Editing a minibinder against a DUF5615 protein

The target is a DUF5615 domain-containing protein from Halobacteria.

Target sequence: MRILCDQNVPAKYVAAFRDADGVTVATVEDELEHDTADAEIAAHAERNQWVVFTNDEDFFVAGGNHGLLLFDQIEDPQPGDIVQAAQQINEVYANPSEIVESIPGNWV

Starting binder sequence: MEADNLIRWLRRLLRSRDPELIQRIARRILERILSDGDDDDDNEVYRELRRKLRLSEENKEFFKEVIESGDVDPMKEILEFFIEVLEQ

Predicted structure:
Amino acid sequence: MRILCDQNVPAKYVAAFRDADGVTVATVEDELEHDTADAEIAAHAERNQWVVFTNDEDFFVAGGNHGLLLFDQIEDPQPGDIVQAAQQINEVYANPSEIVESIPGNWV
Amino acid sequence: MEADNLIRWLRRLLRSRDPELIQRIARRILERILSDGDDDDDNEVYRELRRKLRLSEENKEFFKEVIESGDVDPMKEILEFFIEVLEQ
């Protein structure tokens, strides 16, 4: 699973994805300029088969055809729960571009 | 191609295994459709959806009742209706 972390994703989640089996992770800063608009991030994710990981539940208005994983930053979920949820979602979805899920949610 | 993007997104959302996620996003969509869309930063996707729906007073009242109830099943039905409207 290819995961692109949005600009505001805490480093602990990025680090946890980097250690995870079957996960390729990048940040928007790795792939794009720091202040890239959401529409450009979505287009990049679509072209490169990234599943976007973000706390912005309105990110879908950016219009790209890419997977979306949402987390609630106020809940401050454990990084291990986030990774486990993403791995289980990857086993369920045949096409990553079809993913729209909240994690960890009910996956853990 | 904005209508096609919204159709794909709504279908993906409806397949989510998290009913609370569906509820939260459906509520946001319904609230924006019921507003007059008077903000300069209003998204073209919502303007297109409002235009195609041609909301009746009966539909508006039903959407308000669904928002107040918070029941995810009626919200899913409304999202399926939006897909049908956009495909016309």

All structures and effects on binding here are computed rather than measured, and reflect how a structure predictor judges the interface.

The first variant makes the binder edits L13S and R24N, and is predicted to bind more weakly than the starting design. Originally, R24 forms a salt bridge with target E57 and L13 grazes target V100. The variant cannot be placed on the target reliably. Losing the charge or the hydrophobic side chain could be responsible. The starting design remains the template, the best design so far, on which new edits are made.

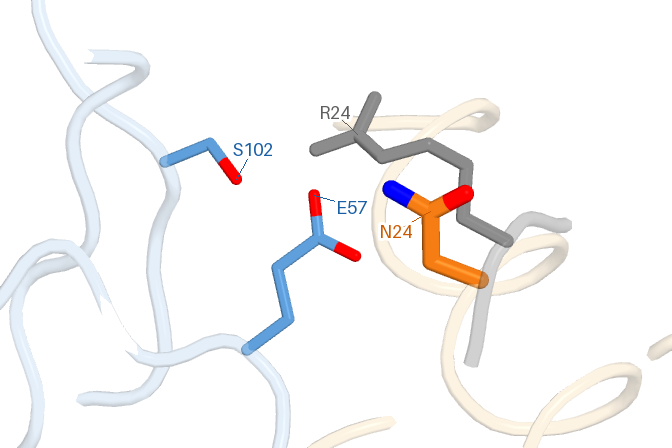
R24N near target E57 and S102, with the old side chain gray, the new one orange and target residues blue. In every panel, a dashed line is a polar contact in that particular model; the description keeps to bonds found in a majority of the models.

With E20K and R32K, the modelled interaction gets much stronger. Neither lysine holds a steady contact, and R32's salt bridge to target D58 disappears, so the edited positions do not explain the gain. Elsewhere, binder L13 settles against target F60 and binder R12 gains a hydrogen bond to the backbone of target I99. Both edits enter the template.

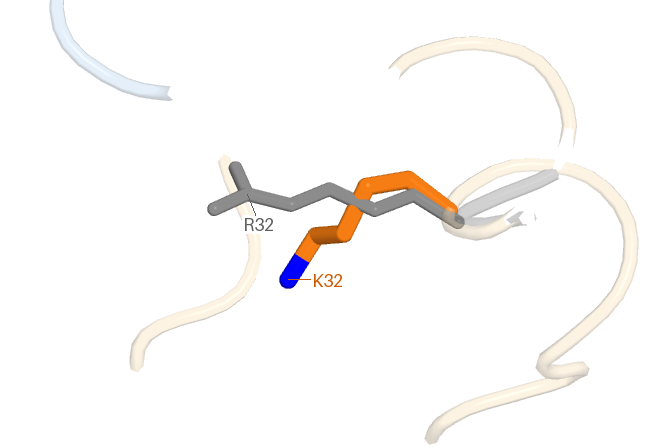
R32K, with the old binder laid onto the new pose and no target residue near enough to draw.

I29V and Y46F together are predicted to weaken binding. Binder position 29 still rests on target F60, and position 46 on target V61. The edits remove only a methylene group and a hydroxyl, so the fit may be looser even though the partners are unchanged. Neither is kept.

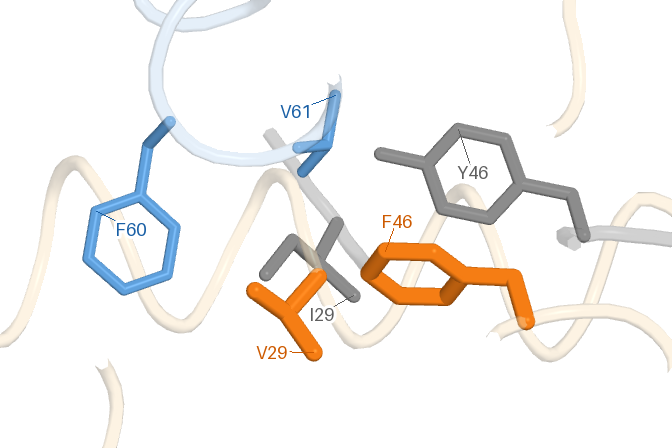
I29V and Y46F beside target F60 and V61.

A variant carrying N5D and R28F is predicted to bind more tightly. Position 5 loses its contact with target G63. In helix 2, F28 gives up arginine's salt bridge to target D58 and lies against both E57 and D58. Acidic side chains have carbon stems that a ring can cover, which may help here, although the edits cannot be credited separately. Both are carried forward.

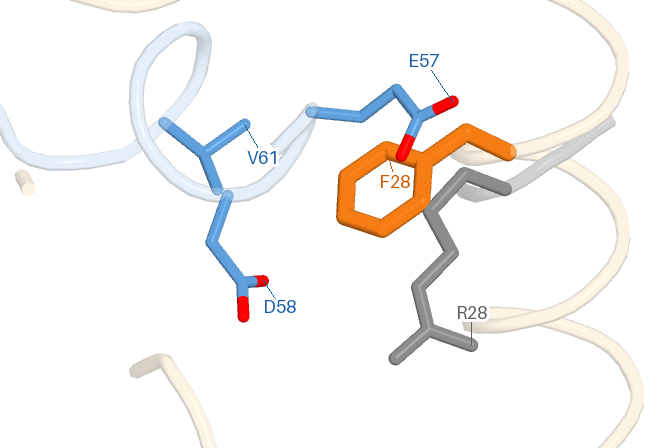
R28F beside target E57, D58 and V61.

Combining R12N with L21Y makes the modelled interaction much weaker. Binder R12 hydrogen-bonds to the target backbone at H66, S97 and I99, whereas the shorter asparagine bonds to it at E98 instead. Tyrosine at 21 trades leucine's contact with target V100 for one with L70. Lost reach at 12 and added bulk at 21 are both plausible causes, and the template stands.

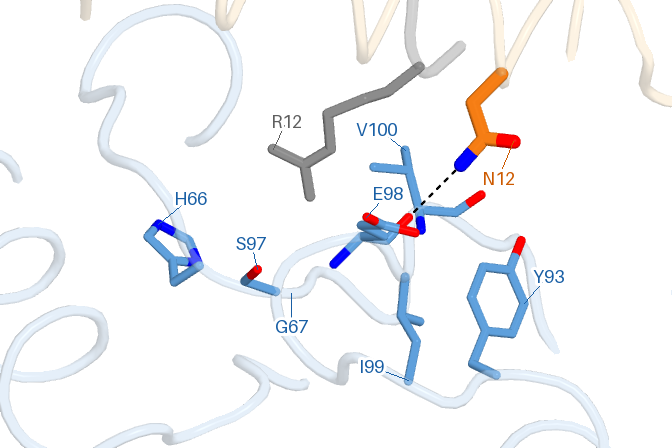
R12N among target H66, S97, E98, I99 and V100.

L10Y with L13K is predicted to weaken binding greatly. In the template, both helix 1 leucines press against target F60; the variant has no dependable bound arrangement. A larger polar ring and a charged amine probably suit this hydrophobic spot poorly. The leucines stay.

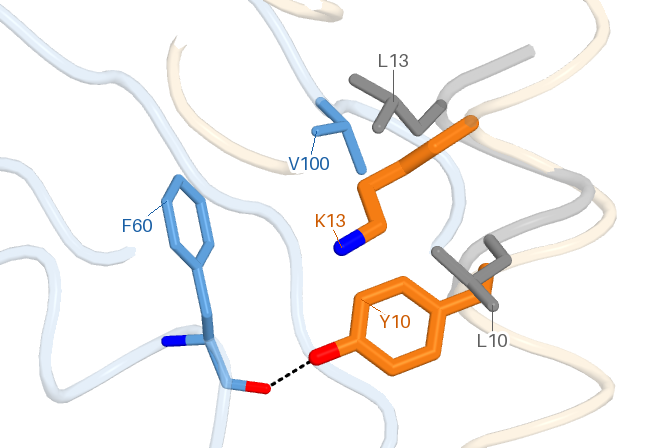
L10Y and L13K near target F60 and V100.

The modelled interaction gets weaker with R17F and F28H. Loop position 17 makes no lasting contact before or after. Histidine at 28 still touches target E57 and now hydrogen-bonds to D58, where phenylalanine packed. A hydrogen bond must compete with water, so it need not repay the packing it replaces. Both edits are dropped.

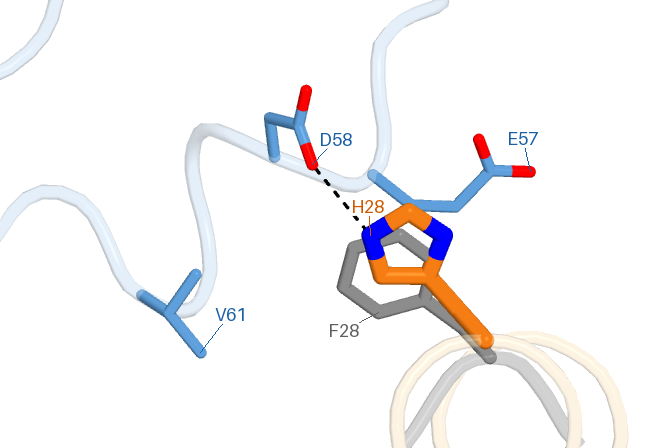
F28H beside target E57, D58 and V61.

Pairing L6Y with R12N gives a variant predicted to bind far more weakly. Position 6 only brushes target F60 with either side chain. N12 stays against target E98 and V100 but lacks arginine's hydrogen bonds to the target backbone. Since R12N accompanies a large loss with different partner edits, arginine's reach probably matters. The template keeps L6 and R12.

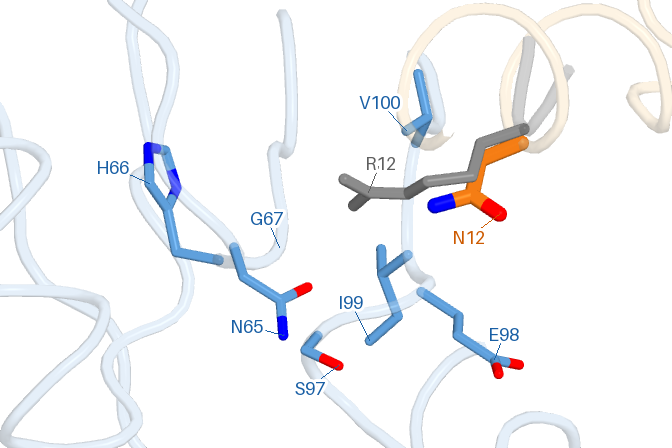
R12N near target N65, H66, S97, E98 and V100.

L13F and F28L are predicted to weaken binding sharply. F13 touches target V100 as well as F60, and L28 adds target F60 to the contacts with E57 and D58. Meanwhile, binder L10 leaves F60 and binder R24 loses its hydrogen bond to the backbone of target N55. Crowding around F60 may displace useful neighbours. Neither edit is retained.

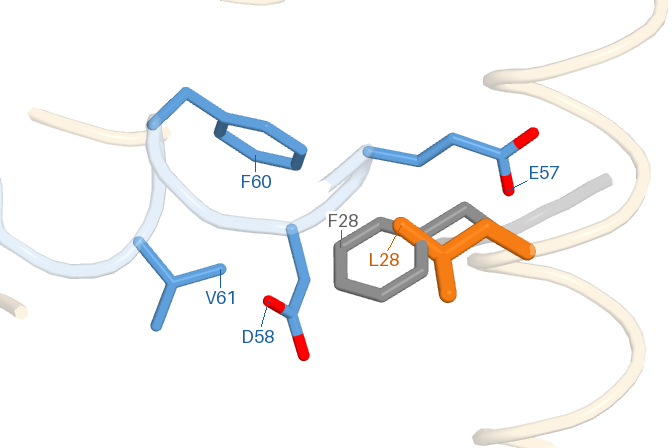
F28L with target E57, D58, F60 and V61.

With F28E and I29F, the modelled interaction becomes far weaker. The template has F28 against target E57 and D58, and I29 against F60, but the variant's placement is uncertain. Glutamate would bring negative charge to an acidic patch, and a ring at 29 could crowd F60. The template is unchanged.

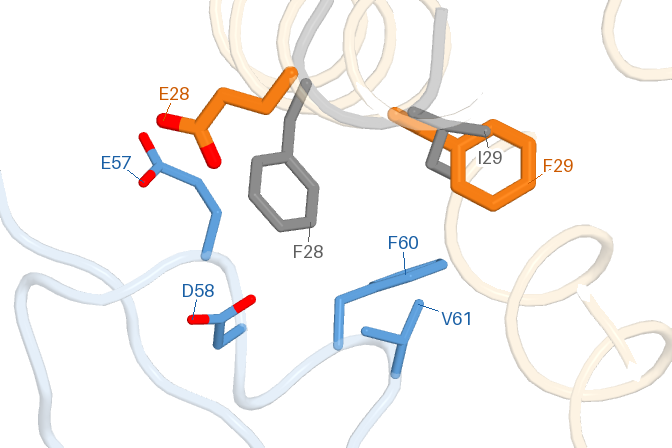
F28E and I29F near target E57, D58, F60 and V61, with the variant laid onto the earlier design's pose.

The variant with W9M and L21R is predicted to bind much more weakly, and is set aside. Binder W9 contacts target F60, H66, L68 and V100 and hydrogen-bonds to the G64 backbone, while binder L21 lies along target V100, E101 and S102. No trustworthy pose emerges after the edits, so the smaller side chain at 9 and the new charge at 21 both remain suspects.

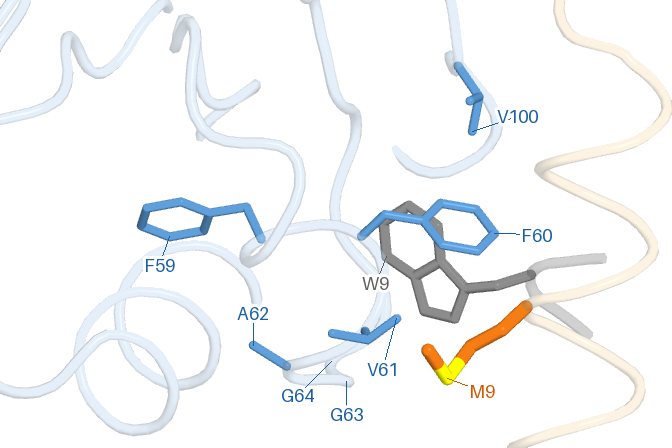
W9M near target F60, G64 and V100.

D18Y together with L21R also makes the modelled interaction much weaker. Binder loop residue D18 only skims target S102 and N106, and again the variant cannot be positioned reliably. The shared edit points toward L21R, perhaps because it puts charge beside hydrophobic target V100. Neither edit goes forward.

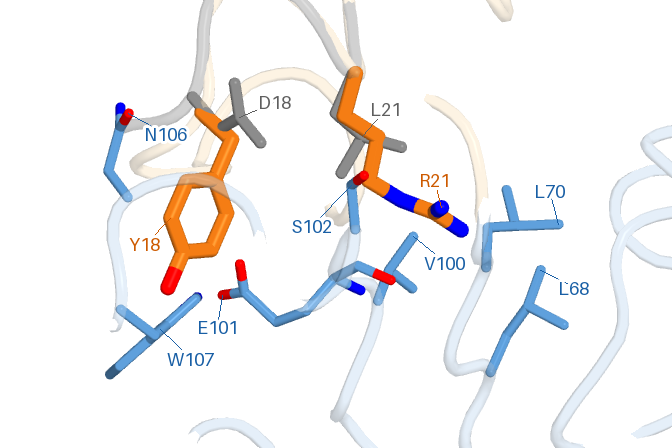
D18Y and L21R near target V100, E101, S102 and N106, with the variant laid onto the earlier design's pose.

Making L10F and R15M is predicted to weaken binding. Phenylalanine keeps leucine's contact with target F60, while methionine cannot maintain R15's salt bridge to target E98. The cost could come from extra bulk near F60, the lost charge pair, or both. The template stays as it is.

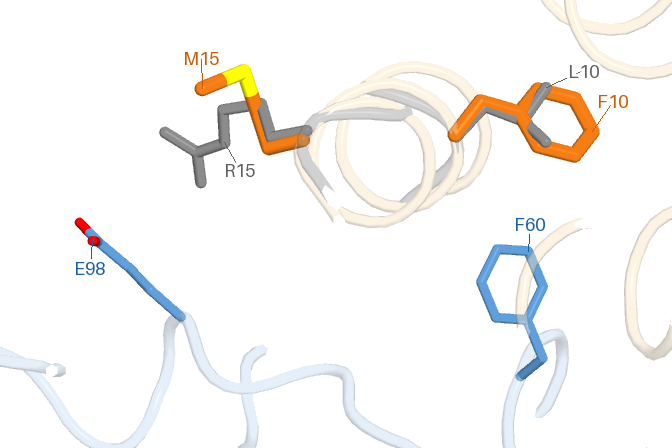
L10F and R15M with target F60 and E98.

L21M and I25V leave the modelled interaction about the same. Methionine preserves leucine's contacts with target V100, E101 and S102 and adds L70. Valine at 25 stays on target F60 but no longer reaches E57. These modest hydrophobic swaps appear tolerated together, but are not adopted.

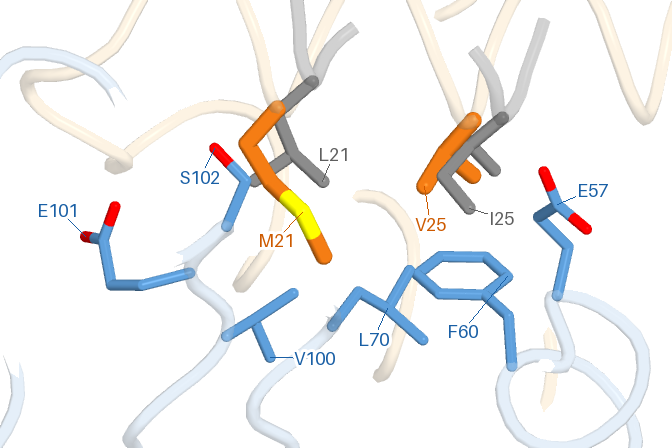
L21M and I25V among target E57, F60, L70, V100, E101 and S102.

E2M and W9N are predicted to strengthen binding. Position 2 has no stable contact in either form. Asparagine at 9 gives up most of tryptophan's contacts, but still touches target F60 and now hydrogen-bonds to its backbone. Binder D5 gains contact with target G63 and a hydrogen bond to the G64 backbone, and binder L6 meets F60. The smaller residue may let helix 1 settle differently, offsetting the loss of R15's salt bridge and some of R12's hydrogen bonds. Both edits join the template.

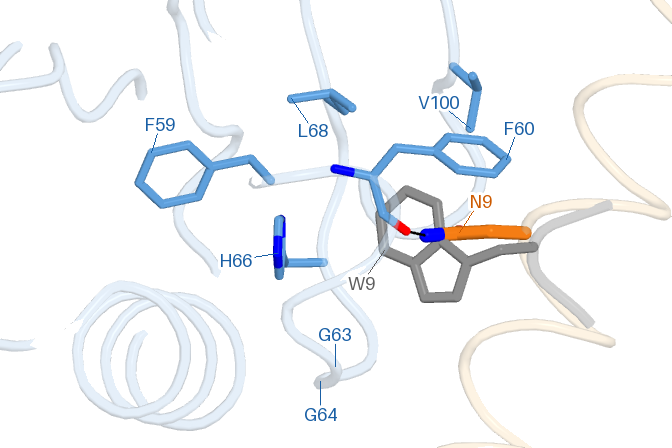
W9N among target F60, G63, G64, H66, L68 and V100.

With R8K and L21R, the binder is predicted to bind far more weakly. K8 keeps a hydrogen bond to target N65 but loses arginine's packing there and its bond to the G64 backbone. R21 gains a salt bridge to target E101 and a hydrogen bond to the V100 backbone, in place of leucine's packing. Every variant containing L21R fares much worse, suggesting that polar contacts are a poor substitute there. Both edits are discarded.

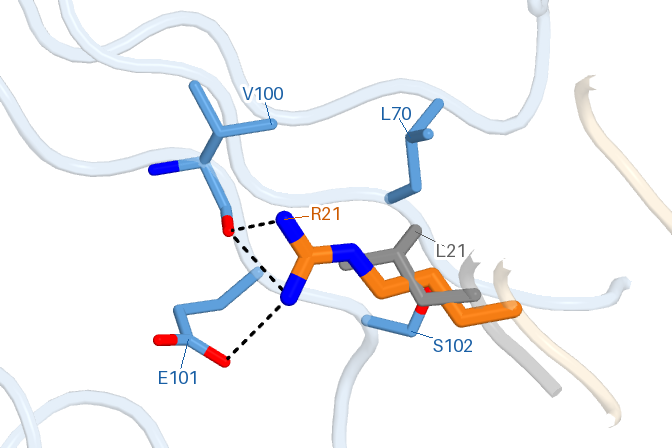
L21R beside target L70, V100, E101 and S102.

The best design overall carries E2M, N5D, W9N, E20K, R28F and R32K. Its interface is modelled with confidence, and it is predicted to bind much more tightly than the starting design.

Final binder sequence: MMADDLIRNLRRLLRSRDPKLIQRIARFILEKILSDGDDDDDNEVYRELRRKLRLSEENKEFFKEVIESGDVDPMKEILEFFIEVLEQ

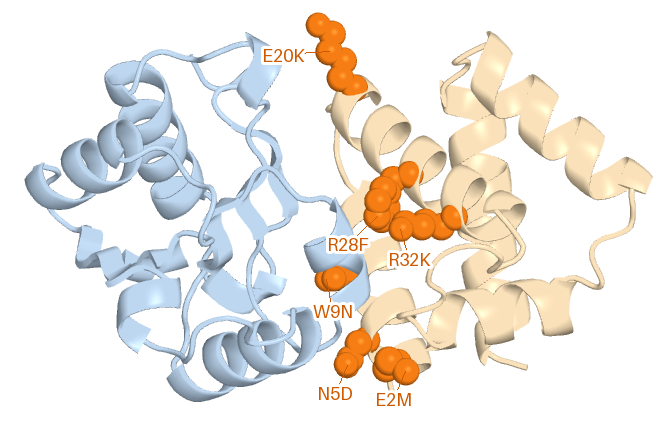
The final complex, with the target pale blue, the binder pale orange and side chains that differ from the start as orange spheres.

The predictions favor a binder that surrounds target F60 with medium-sized aliphatic side chains at positions 6, 10, 13, 25 and 29, with binder Y46 against target V61. Position 21 does best with leucine or methionine against target V100. At the acidic patch, the favored combination is binder R24 paired with target E57 and binder F28 lying across E57 and D58. Along helix 1, D5, R8, N9 and the long R12 supply hydrogen bonds to the target backbone, and position 9 does not require a large ring.

The predictions disfavor aromatic replacements at 10, 13 and 29, polar residues at 13, arginine at 21, asparagine at 12 and an acid at 28. Because the edits come in pairs, each of these preferences is an inference. Together they favor preserving hydrophobic fit and hydrogen bonds to the target backbone over simply adding bulk or salt bridges.